Interviewer: The target is ribosome maturation factor RimM from Negativicoccus succinicivorans, with this sequence: MSTDMLVVGRIVAAHGVRGEVRLKPDTDRPEMLTALPHLYLGGNRYQIQSARFHKQMLIVQFKGITDRNAADALIGLWAELPREELPPRAQGQFYIVDLVGMEVVTESGTVLGTLQDVLQPGANDVFVVRGECEEILVPALKRVVSDIDLDAKRLTVTDEFWANYHEN
The starting binder, a 64-residue minibinder, is: MTKKEKKLYELVKKEFKEFAKLNKILIGEIYYTEEQIDKAVISYVERRFNRKKRKKRLKLTKIN

The two are predicted to dock like this:
Amino acid sequence: MSTDMLVVGRIVAAHGVRGEVRLKPDTDRPEMLTALPHLYLGGNRYQIQSARFHKQMLIVQFKGITDRNAADALIGLWAELPREELPPRAQGQFYIVDLVGMEVVTESGTVLGTLQDVLQPGANDVFVVRGECEEILVPALKRVVSDIDLDAKRLTVTDEFWANYHEN
Amino acid sequence: MTKKEKKLYELVKKEFKEFAKLNKILIGEIYYTEEQIDKAVISYVERRFNRKKRKKRLKLTKIN
């Protein structure tokens, strides 16, 4: 069983007197939250009875949380999901949690290092690969990243990229 | 920023600038403003040196 929990938001306030809470989204995909059947708050699973957006916040009614006191007890808790309960990804998209830790190799078999992080500066994303001596930055482009094998935990970059990437 | 953090920041910022030149050669044009570079590198350094694991966020990347 996977133990990786991913934050999707945080309970920041009670909403009204009937047990609703305000959840501030903390994810690239806040729109997915309105369709979820449950969330984990403080490690416990809560069934969602309803969820709707209001001014960049999600107003959520959880089953069994029916008054202000019960709602107040949830304030401050992180809303999480385990990796395996995330919705399917679209083709060409990858959950960053699945990529961190992958071995990065060239098409010819040279091991460059381990994918450490993904930078999102605003244009194309950049994979940070940590080798023995230094960080290697790999653009998230099909011309550069020729294969991603999630089962083998291996990301392959083109030999063209590596031939042009070398120290001065 | 601590001394170690500043050292990593400067190293990765330098690598990012070389990376931007390389991408221009390989695929034509990818443009990052200095502000975009700075924010990304600072964020990476903060994540790298956070000894108590920050909670993992649900984030996706796209291969263009």
Everything said here about structure or binding is computed, not measured in an experiment. Step 1 is p.Lys59Arg. What does the lysine do, and after the change, is binding to the target predicted to go down?

Designer: Lys59 sits in the loop before the binder's strand. It lies against the target's Asp28 and Ile96, and its backbone pairs with that of Ile96. No, predicted binding goes up instead, by a plain margin, so Arg59 joins the running best. The old contacts stay, and the arginine adds a salt bridge with the target's Asp117 and hydrogen bonds to Gln120 and the backbone of Val118. The likely reason is that arginine's larger charged group can serve several polar partners at once.

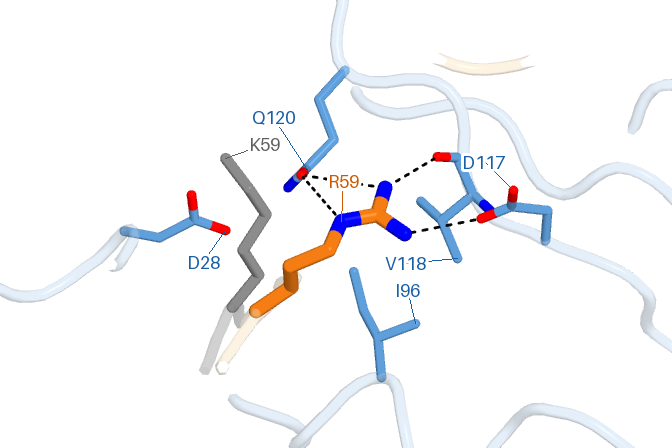
With the old side chain in gray, the new one in orange and the target's residues in blue, p.Lys59Arg is shown beside Asp28, Ile96, Asp117, Val118 and Gln120. These views use one predicted model apiece and draw its polar contacts as dashes; a bond that most other predictions lack is treated as absent in the text.

Interviewer: Step 2 is p.Leu60Ala, one residue along. Does it leave binding unchanged?

Designer: Leu60 opens the binder's strand. Its backbone hydrogen-bonds to the target's Asp28 and Gln120, while its side chain rests on Arg29, Gln93 and Tyr95. Yes, binding is predicted to be essentially unchanged, and the running best keeps leucine. Alanine holds both backbone bonds but touches only Arg29 with its side chain. The backbone, which this change leaves in place, probably matters more here than the side chain.

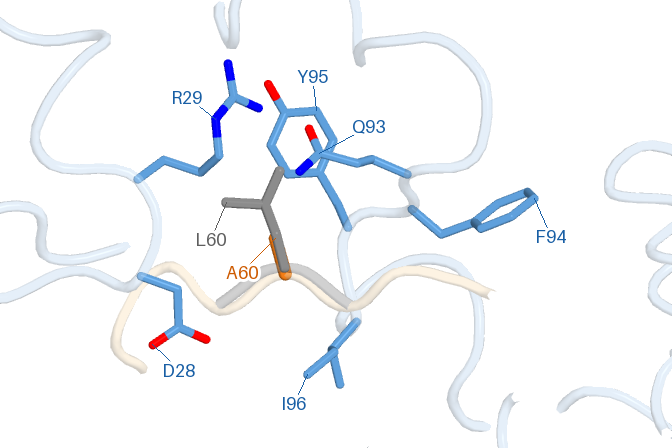
p.Leu60Ala is shown with the target's Asp28, Arg29, Gln93, Phe94, Tyr95 and Ile96.

Interviewer: Step 3 is p.Leu58Met. How should this variant be ranked against the running best?

Designer: Leu58, in the same loop as Arg59, fills a greasy patch made by the target's Leu6, Val8, Met32, Leu86 and Tyr95. Its backbone also bonds to Val7 and Thr27. The variant is predicted to rank level with the running best, which stays as it is. Methionine keeps most of the patch and the bond to Val7, but loses touch with Leu6. One flexible hydrophobic side chain seems to stand in for another.

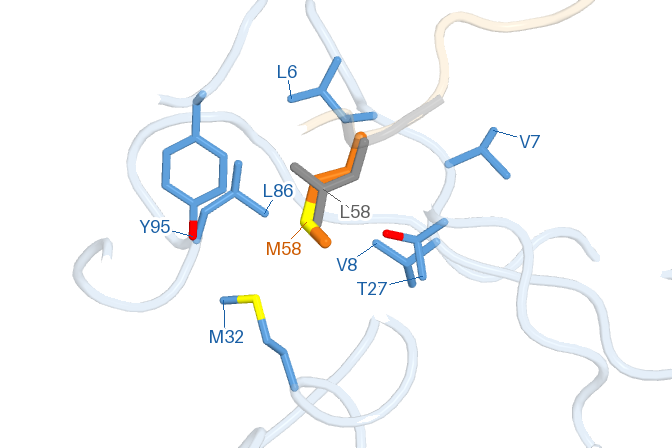
p.Leu58Met is shown with the target's Leu6, Val7, Val8, Thr27, Met32, Leu86 and Tyr95.

Interviewer: Step 4 moves to the first helix with p.Phe19Met. Is the variant predicted to bind less or more avidly than the running best?

Designer: Phe19 nestles against the target's Val126, Leu137 and Pro139. The prediction is more avid binding, a plain gain, so Met19 is carried forward. Methionine touches the same three residues, so its own contacts don't explain the gain. Nearby, the binder's Glu15 now reaches the target's Leu137 and Tyr165. A slimmer, more flexible side chain may simply fit this surface better than a rigid ring.

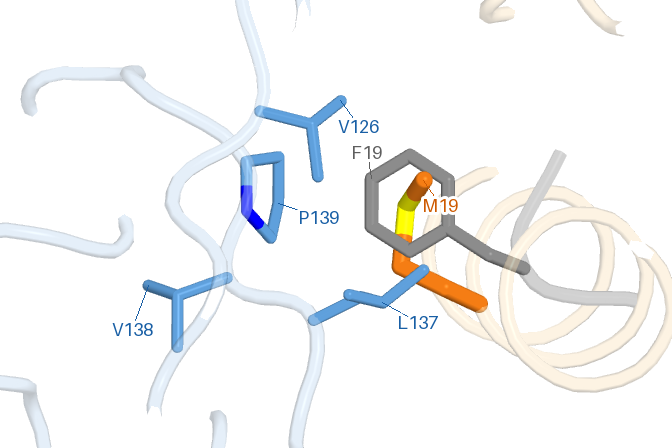
p.Phe19Met is shown with the target's Val126, Leu137, Val138 and Pro139.

Interviewer: Step 5 is p.Glu46Asp, in the second helix. If it were adopted, would it be worth keeping for binding?

Designer: Glu46 has no lasting contact with the target. Not especially: predicted binding barely changes, and glutamate stays in the running best. Aspartate makes no lasting contact either. The charge is the same and the side chain only slightly shorter, so a flat result is what one would expect at a position away from the interface.

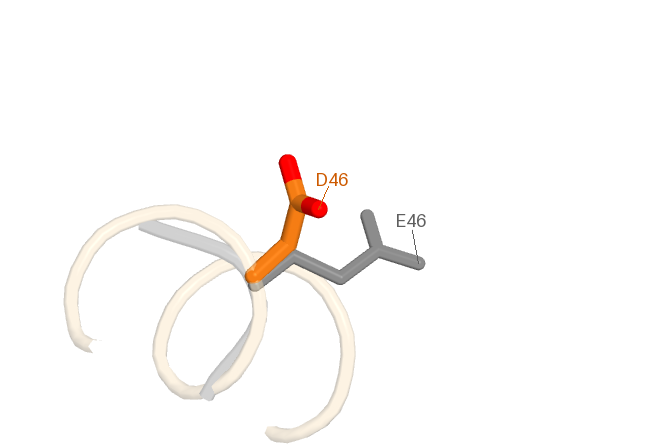
p.Glu46Asp is shown alone, since no target residue is close enough to be drawn.

Interviewer: Step 6 is p.Ile27Gly, in the loop after the first helix. Where does it land relative to the running best?

Designer: Ile27 leans on the target's Leu141 and Arg143. The glycine variant is predicted to land above the running best, again by a plain margin, and Gly27 is carried forward. That is surprising on contacts alone, because glycine only grazes Arg143. Around it, though, the binder's Met19 now meets the target's Tyr165, Ile25 meets Asn164 and Leu26 meets Arg143. Removing bulk may let these neighbors settle, but that is an inference.

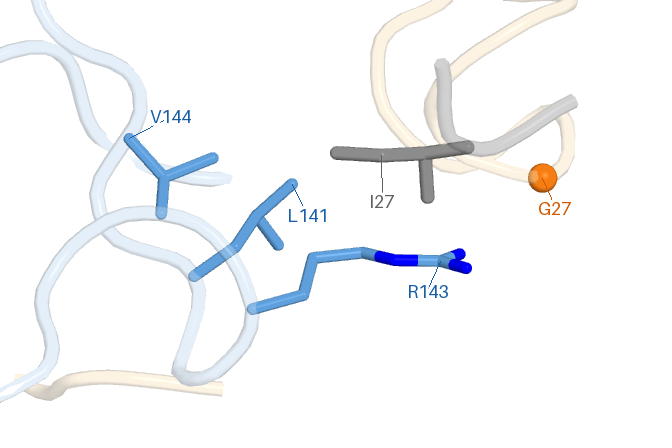
p.Ile27Gly is shown with the target's Leu141, Arg143 and Val144.

Interviewer: Step 7 is p.Lys62Thr, in the binder's strand. After this change, is binding predicted to go down?

Designer: Lys62 lies along the target's Gln93 and makes no salt bridge. No, predicted binding stays level, and lysine remains in the running best. Threonine makes only light contact with the target's Gly92, Gln93, Asp125 and Ala140. Neither side chain has a strong partner here, which probably explains why the swap matters so little.

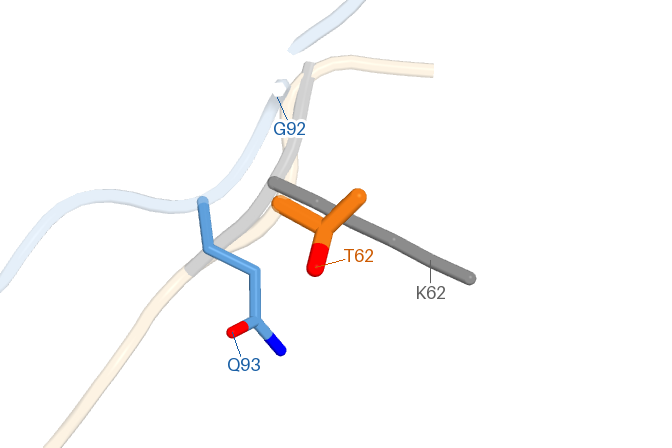
p.Lys62Thr is shown with the target's Gly92 and Gln93.

Interviewer: Step 8 is p.Arg48Ile, in the second helix. Does it leave binding unchanged?

Designer: Arg48 forms a salt bridge with the target's Glu135, but it also sits close to Arg130, which carries the same charge. Yes, binding is predicted to be about the same, and arginine stays in the running best. Isoleucine gives up the salt bridge and rests on the target's Gln116. The binder's Tyr44 also loses its hydrogen bond to Glu135. Perhaps losing the attraction is offset by losing the repulsion.

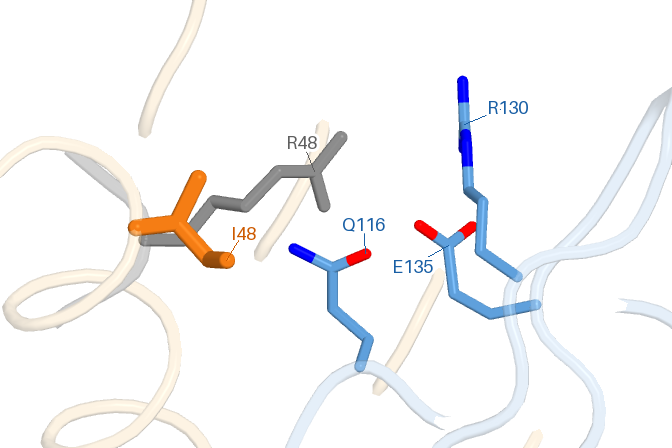
p.Arg48Ile is shown with the target's Gln116, Arg130 and Glu135.

Interviewer: Step 9 returns to the loop with p.Gly27Lys. How should it be ranked against the running best?

Designer: Gly27 has only slight contact with the target's Arg143. The lysine variant is predicted to rank below the running best, plainly so, and glycine stays. Lysine gains no firm contact of its own, and the binder's Met19 loses its touch on the target's Tyr165. Lysine brings both bulk and a positive charge near the positively charged Arg143. Either could be to blame, and this change can't separate them.

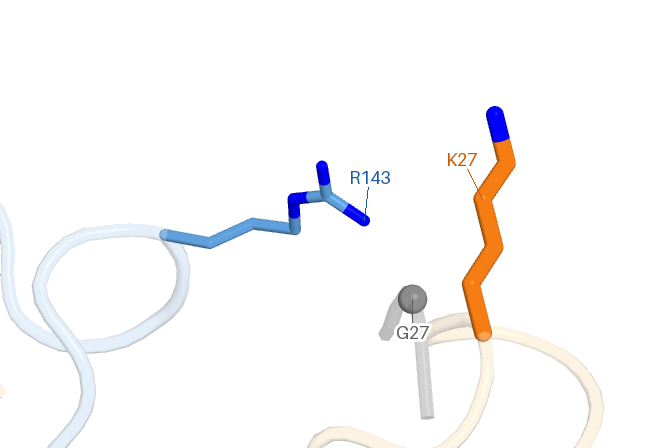
p.Gly27Lys is shown with the target's Arg143.

Interviewer: Step 10 is p.Tyr44Val, in the second helix. Does the variant bind less or more avidly than the running best?

Designer: Tyr44 packs against the target's Asp117, Leu119 and Val128, and hydrogen-bonds to Glu135. The prediction is less avid binding, a plain loss, so tyrosine stays. Valine still touches the first three residues but cannot make the hydrogen bond. That bond isn't the whole story, since it also vanishes in step 8 without a predicted penalty. The loss of the large aromatic ring probably contributes.

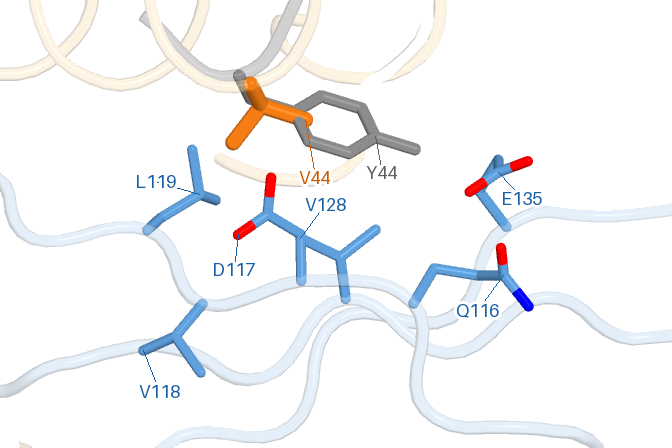
p.Tyr44Val is shown with the target's Gln116, Asp117, Val118, Leu119, Val128 and Glu135.

Interviewer: Step 11 is p.Leu60Met, at a position already seen in step 2. Would it be worth keeping for binding?

Designer: In the running best, Leu60 rests on the target's Gln93 and Tyr95, with its backbone bonded to Asp28 and Gln120. Not especially: predicted binding hardly moves, and leucine stays. Methionine keeps both backbone bonds and the contact with Tyr95, trading Gln93 for Arg29. As with alanine, the backbone bonds survive and the side chain seems to count for little.

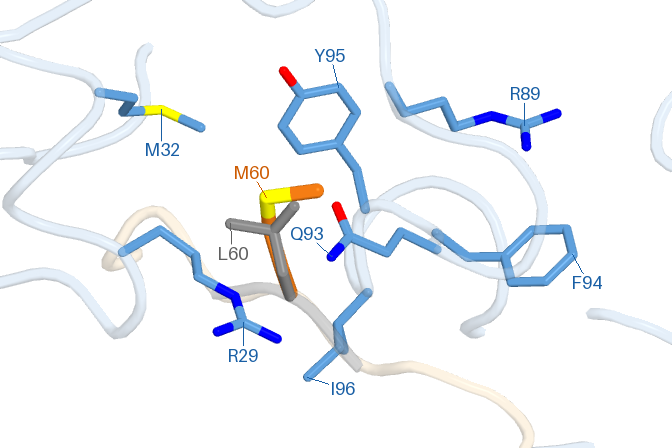
p.Leu60Met is shown with the target's Arg29, Met32, Arg89, Gln93, Phe94, Tyr95 and Ile96.

Interviewer: Step 12 is p.Lys55Arg, in the loop leading to the strand. Where does it land relative to the running best?

Designer: Lys55 lies on the target's Val7 and Trp78 and forms a salt bridge with Glu80. The variant is predicted to land on par, so lysine stays in the running best. Arginine keeps the contacts with Val7 and Trp78, but the salt bridge is absent from its model. The positive charge is still there near Glu80, which may be why little changes.

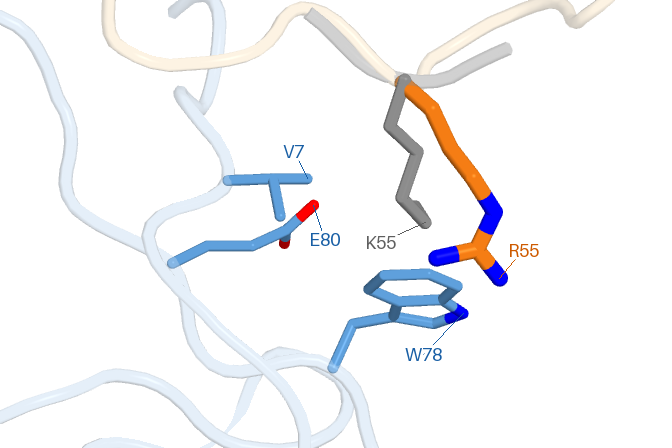
p.Lys55Arg is shown with the target's Val7, Trp78 and Glu80.

Interviewer: Step 13 is p.Leu58Ile, in the greasy patch from step 3. Is binding predicted to go down after it?

Designer: Leu58 still packs among the target's Leu6, Val8, Thr27, Met32, Leu86 and Tyr95, with its backbone paired to Val7. No, predicted binding stays level, and leucine is kept. Isoleucine holds nearly all of the patch, though its backbone now pairs with Asp28 instead of Val7. Like methionine, it is hydrophobic and of similar size, which is probably enough.

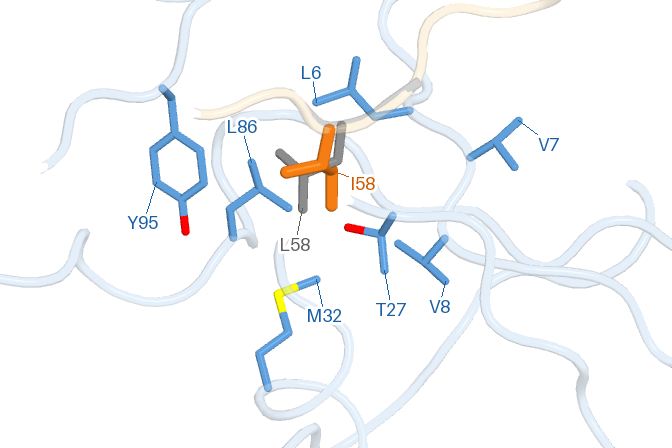
p.Leu58Ile is shown with the target's Leu6, Val7, Val8, Thr27, Met32, Leu86 and Tyr95.

Interviewer: Step 14 is p.Met19Leu, back in the first helix. Does it leave binding unchanged?

Designer: Met19 touches the target's Val126, Leu137, Pro139 and Tyr165. Yes, the prediction is essentially unchanged, and methionine stays in the running best. Leucine keeps Val126, Pro139 and Tyr165, and swaps Leu137 for Phe161. Both are hydrophobic side chains without a ring, and this surface seems to accept either.

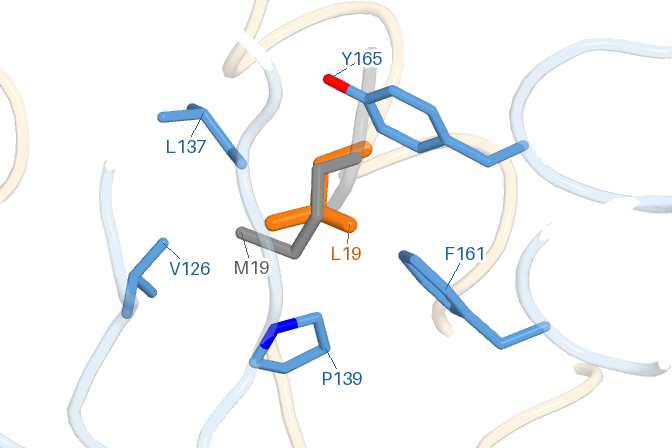
p.Met19Leu is shown with the target's Val126, Leu137, Pro139, Phe161 and Tyr165.

Interviewer: Step 15 is p.Val12Trp, nearer the start of the same helix. How does it rank against the running best?

Designer: Val12 is a small side chain resting on the target's Glu135. The variant is predicted to rank far below the running best, so valine stays. Yet tryptophan gains contacts, touching Val128, Glu135 and Leu137 and hydrogen-bonding to Glu135. Meanwhile, the binder's Glu15 loses its contacts with the target's Leu137 and Tyr165. The likely trouble is size: so large a side chain may disturb its surroundings, though the contacts don't prove it.

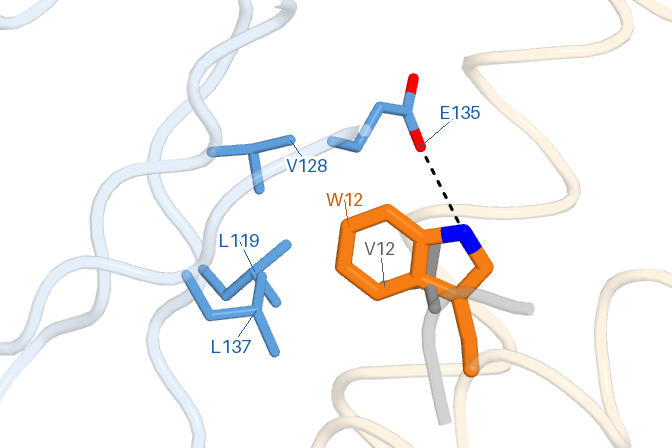
p.Val12Trp is shown with the target's Leu119, Val128, Glu135 and Leu137.

Interviewer: Step 16 is p.Ile63Asp, near the end of the chain. Does the variant bind less or more avidly than the running best?

Designer: Ile63 is buried among the target's Phe94, Phe127, Ala140, Leu141, Lys142 and Ile148. The prediction is less avid binding, a plain drop, and isoleucine stays. Aspartate loses all of those contacts and only brushes Gly92. A charged side chain is a poor match for a largely hydrophobic pocket, which is the likely reason.

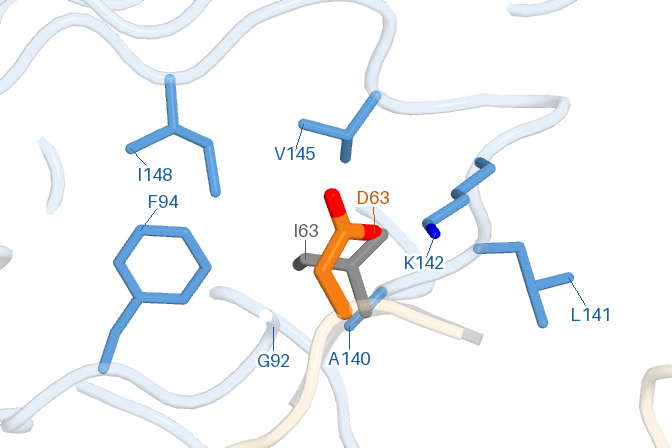
p.Ile63Asp is shown with the target's Gly92, Phe94, Ala140, Leu141, Lys142, Val145 and Ile148.

Interviewer: Step 17 is p.Tyr32Lys, in the loop between the helices. Would it be worth keeping for binding?

Designer: Tyr32 packs on the target's Pro121, Ala123 and Asn124, and its side chain hydrogen-bonds to the backbone of Asn124. No, binding is predicted to decline sharply, so tyrosine stays. Lysine makes no lasting contact, and the binder's Glu15, Phe16 and Met19 each lose a contact too. Lysine has no aromatic ring to replace the lost packing, which probably accounts for much of the fall.

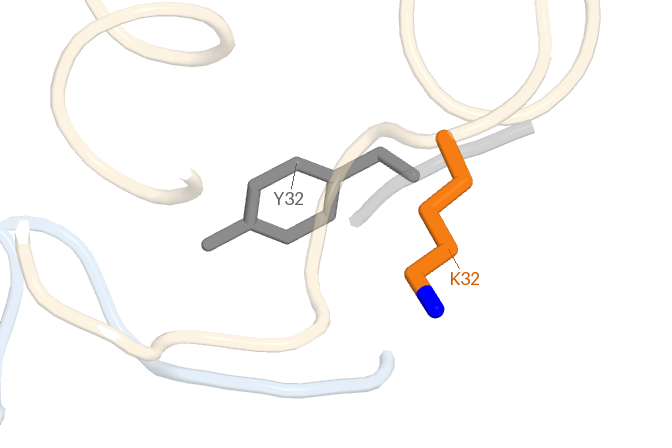
p.Tyr32Lys is shown with the old binder laid onto the new pose, and no target residue is close enough to be drawn.

Interviewer: Which design stands as the overall best, then?

Designer: The one carrying p.Lys59Arg + p.Phe19Met + p.Ile27Gly, predicted to be far better than the start. Its sequence is: MTKKEKKLYELVKKEFKEMAKLNKILGGEIYYTEEQIDKAVISYVERRFNRKKRKKRLRLTKIN

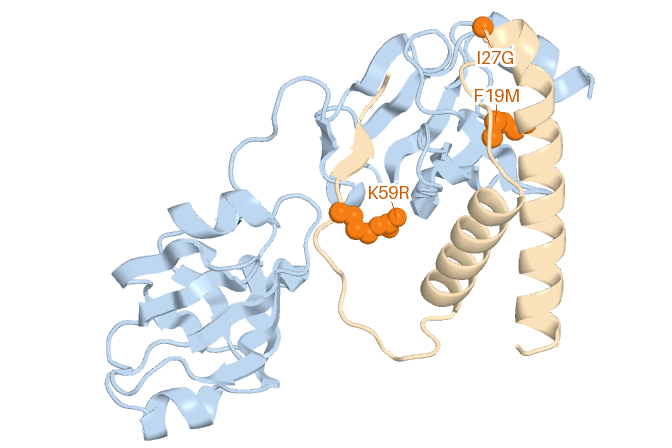
The whole final complex has the target in pale blue and the binder in pale orange, with the side chains that differ from the start as orange spheres.

Interviewer: What does this target want from a binder?

Designer: The predictions favor aromatic side chains at binder positions 32 and 44. Tyr32 covers the target's Pro121 to Asn124 loop, and Tyr44 sits by Asp117, Leu119 and Val128. Lysine at 32 and valine at 44 both lose ground. Position 63 calls for a hydrophobic side chain in the pocket around the target's Phe94, Phe127 and Ile148, and a charge there is best avoided.

At position 59, arginine is favored over lysine, with the target's Asp117 and Gln120 in reach. Position 19 prefers methionine to phenylalanine, and leucine does as well as methionine. Position 58 accepts leucine, methionine or isoleucine, so a medium-sized hydrophobic is a sensible choice.

Interviewer: And where should a designer hold back?

Designer: At position 27, glycine beats both isoleucine and lysine, so bulk looks unwelcome, though lysine's charge may add to its penalty. At position 12, keep valine rather than tryptophan: extra contacts don't guarantee a better prediction.

Position 60 tolerates alanine and methionine, probably because its backbone does the bonding. The single swaps tried at 46, 48, 55 and 62 also change little, which leaves some freedom there, but only for the residues tested. All of this is what the models favor, and whether any of these designs binds is still unknown.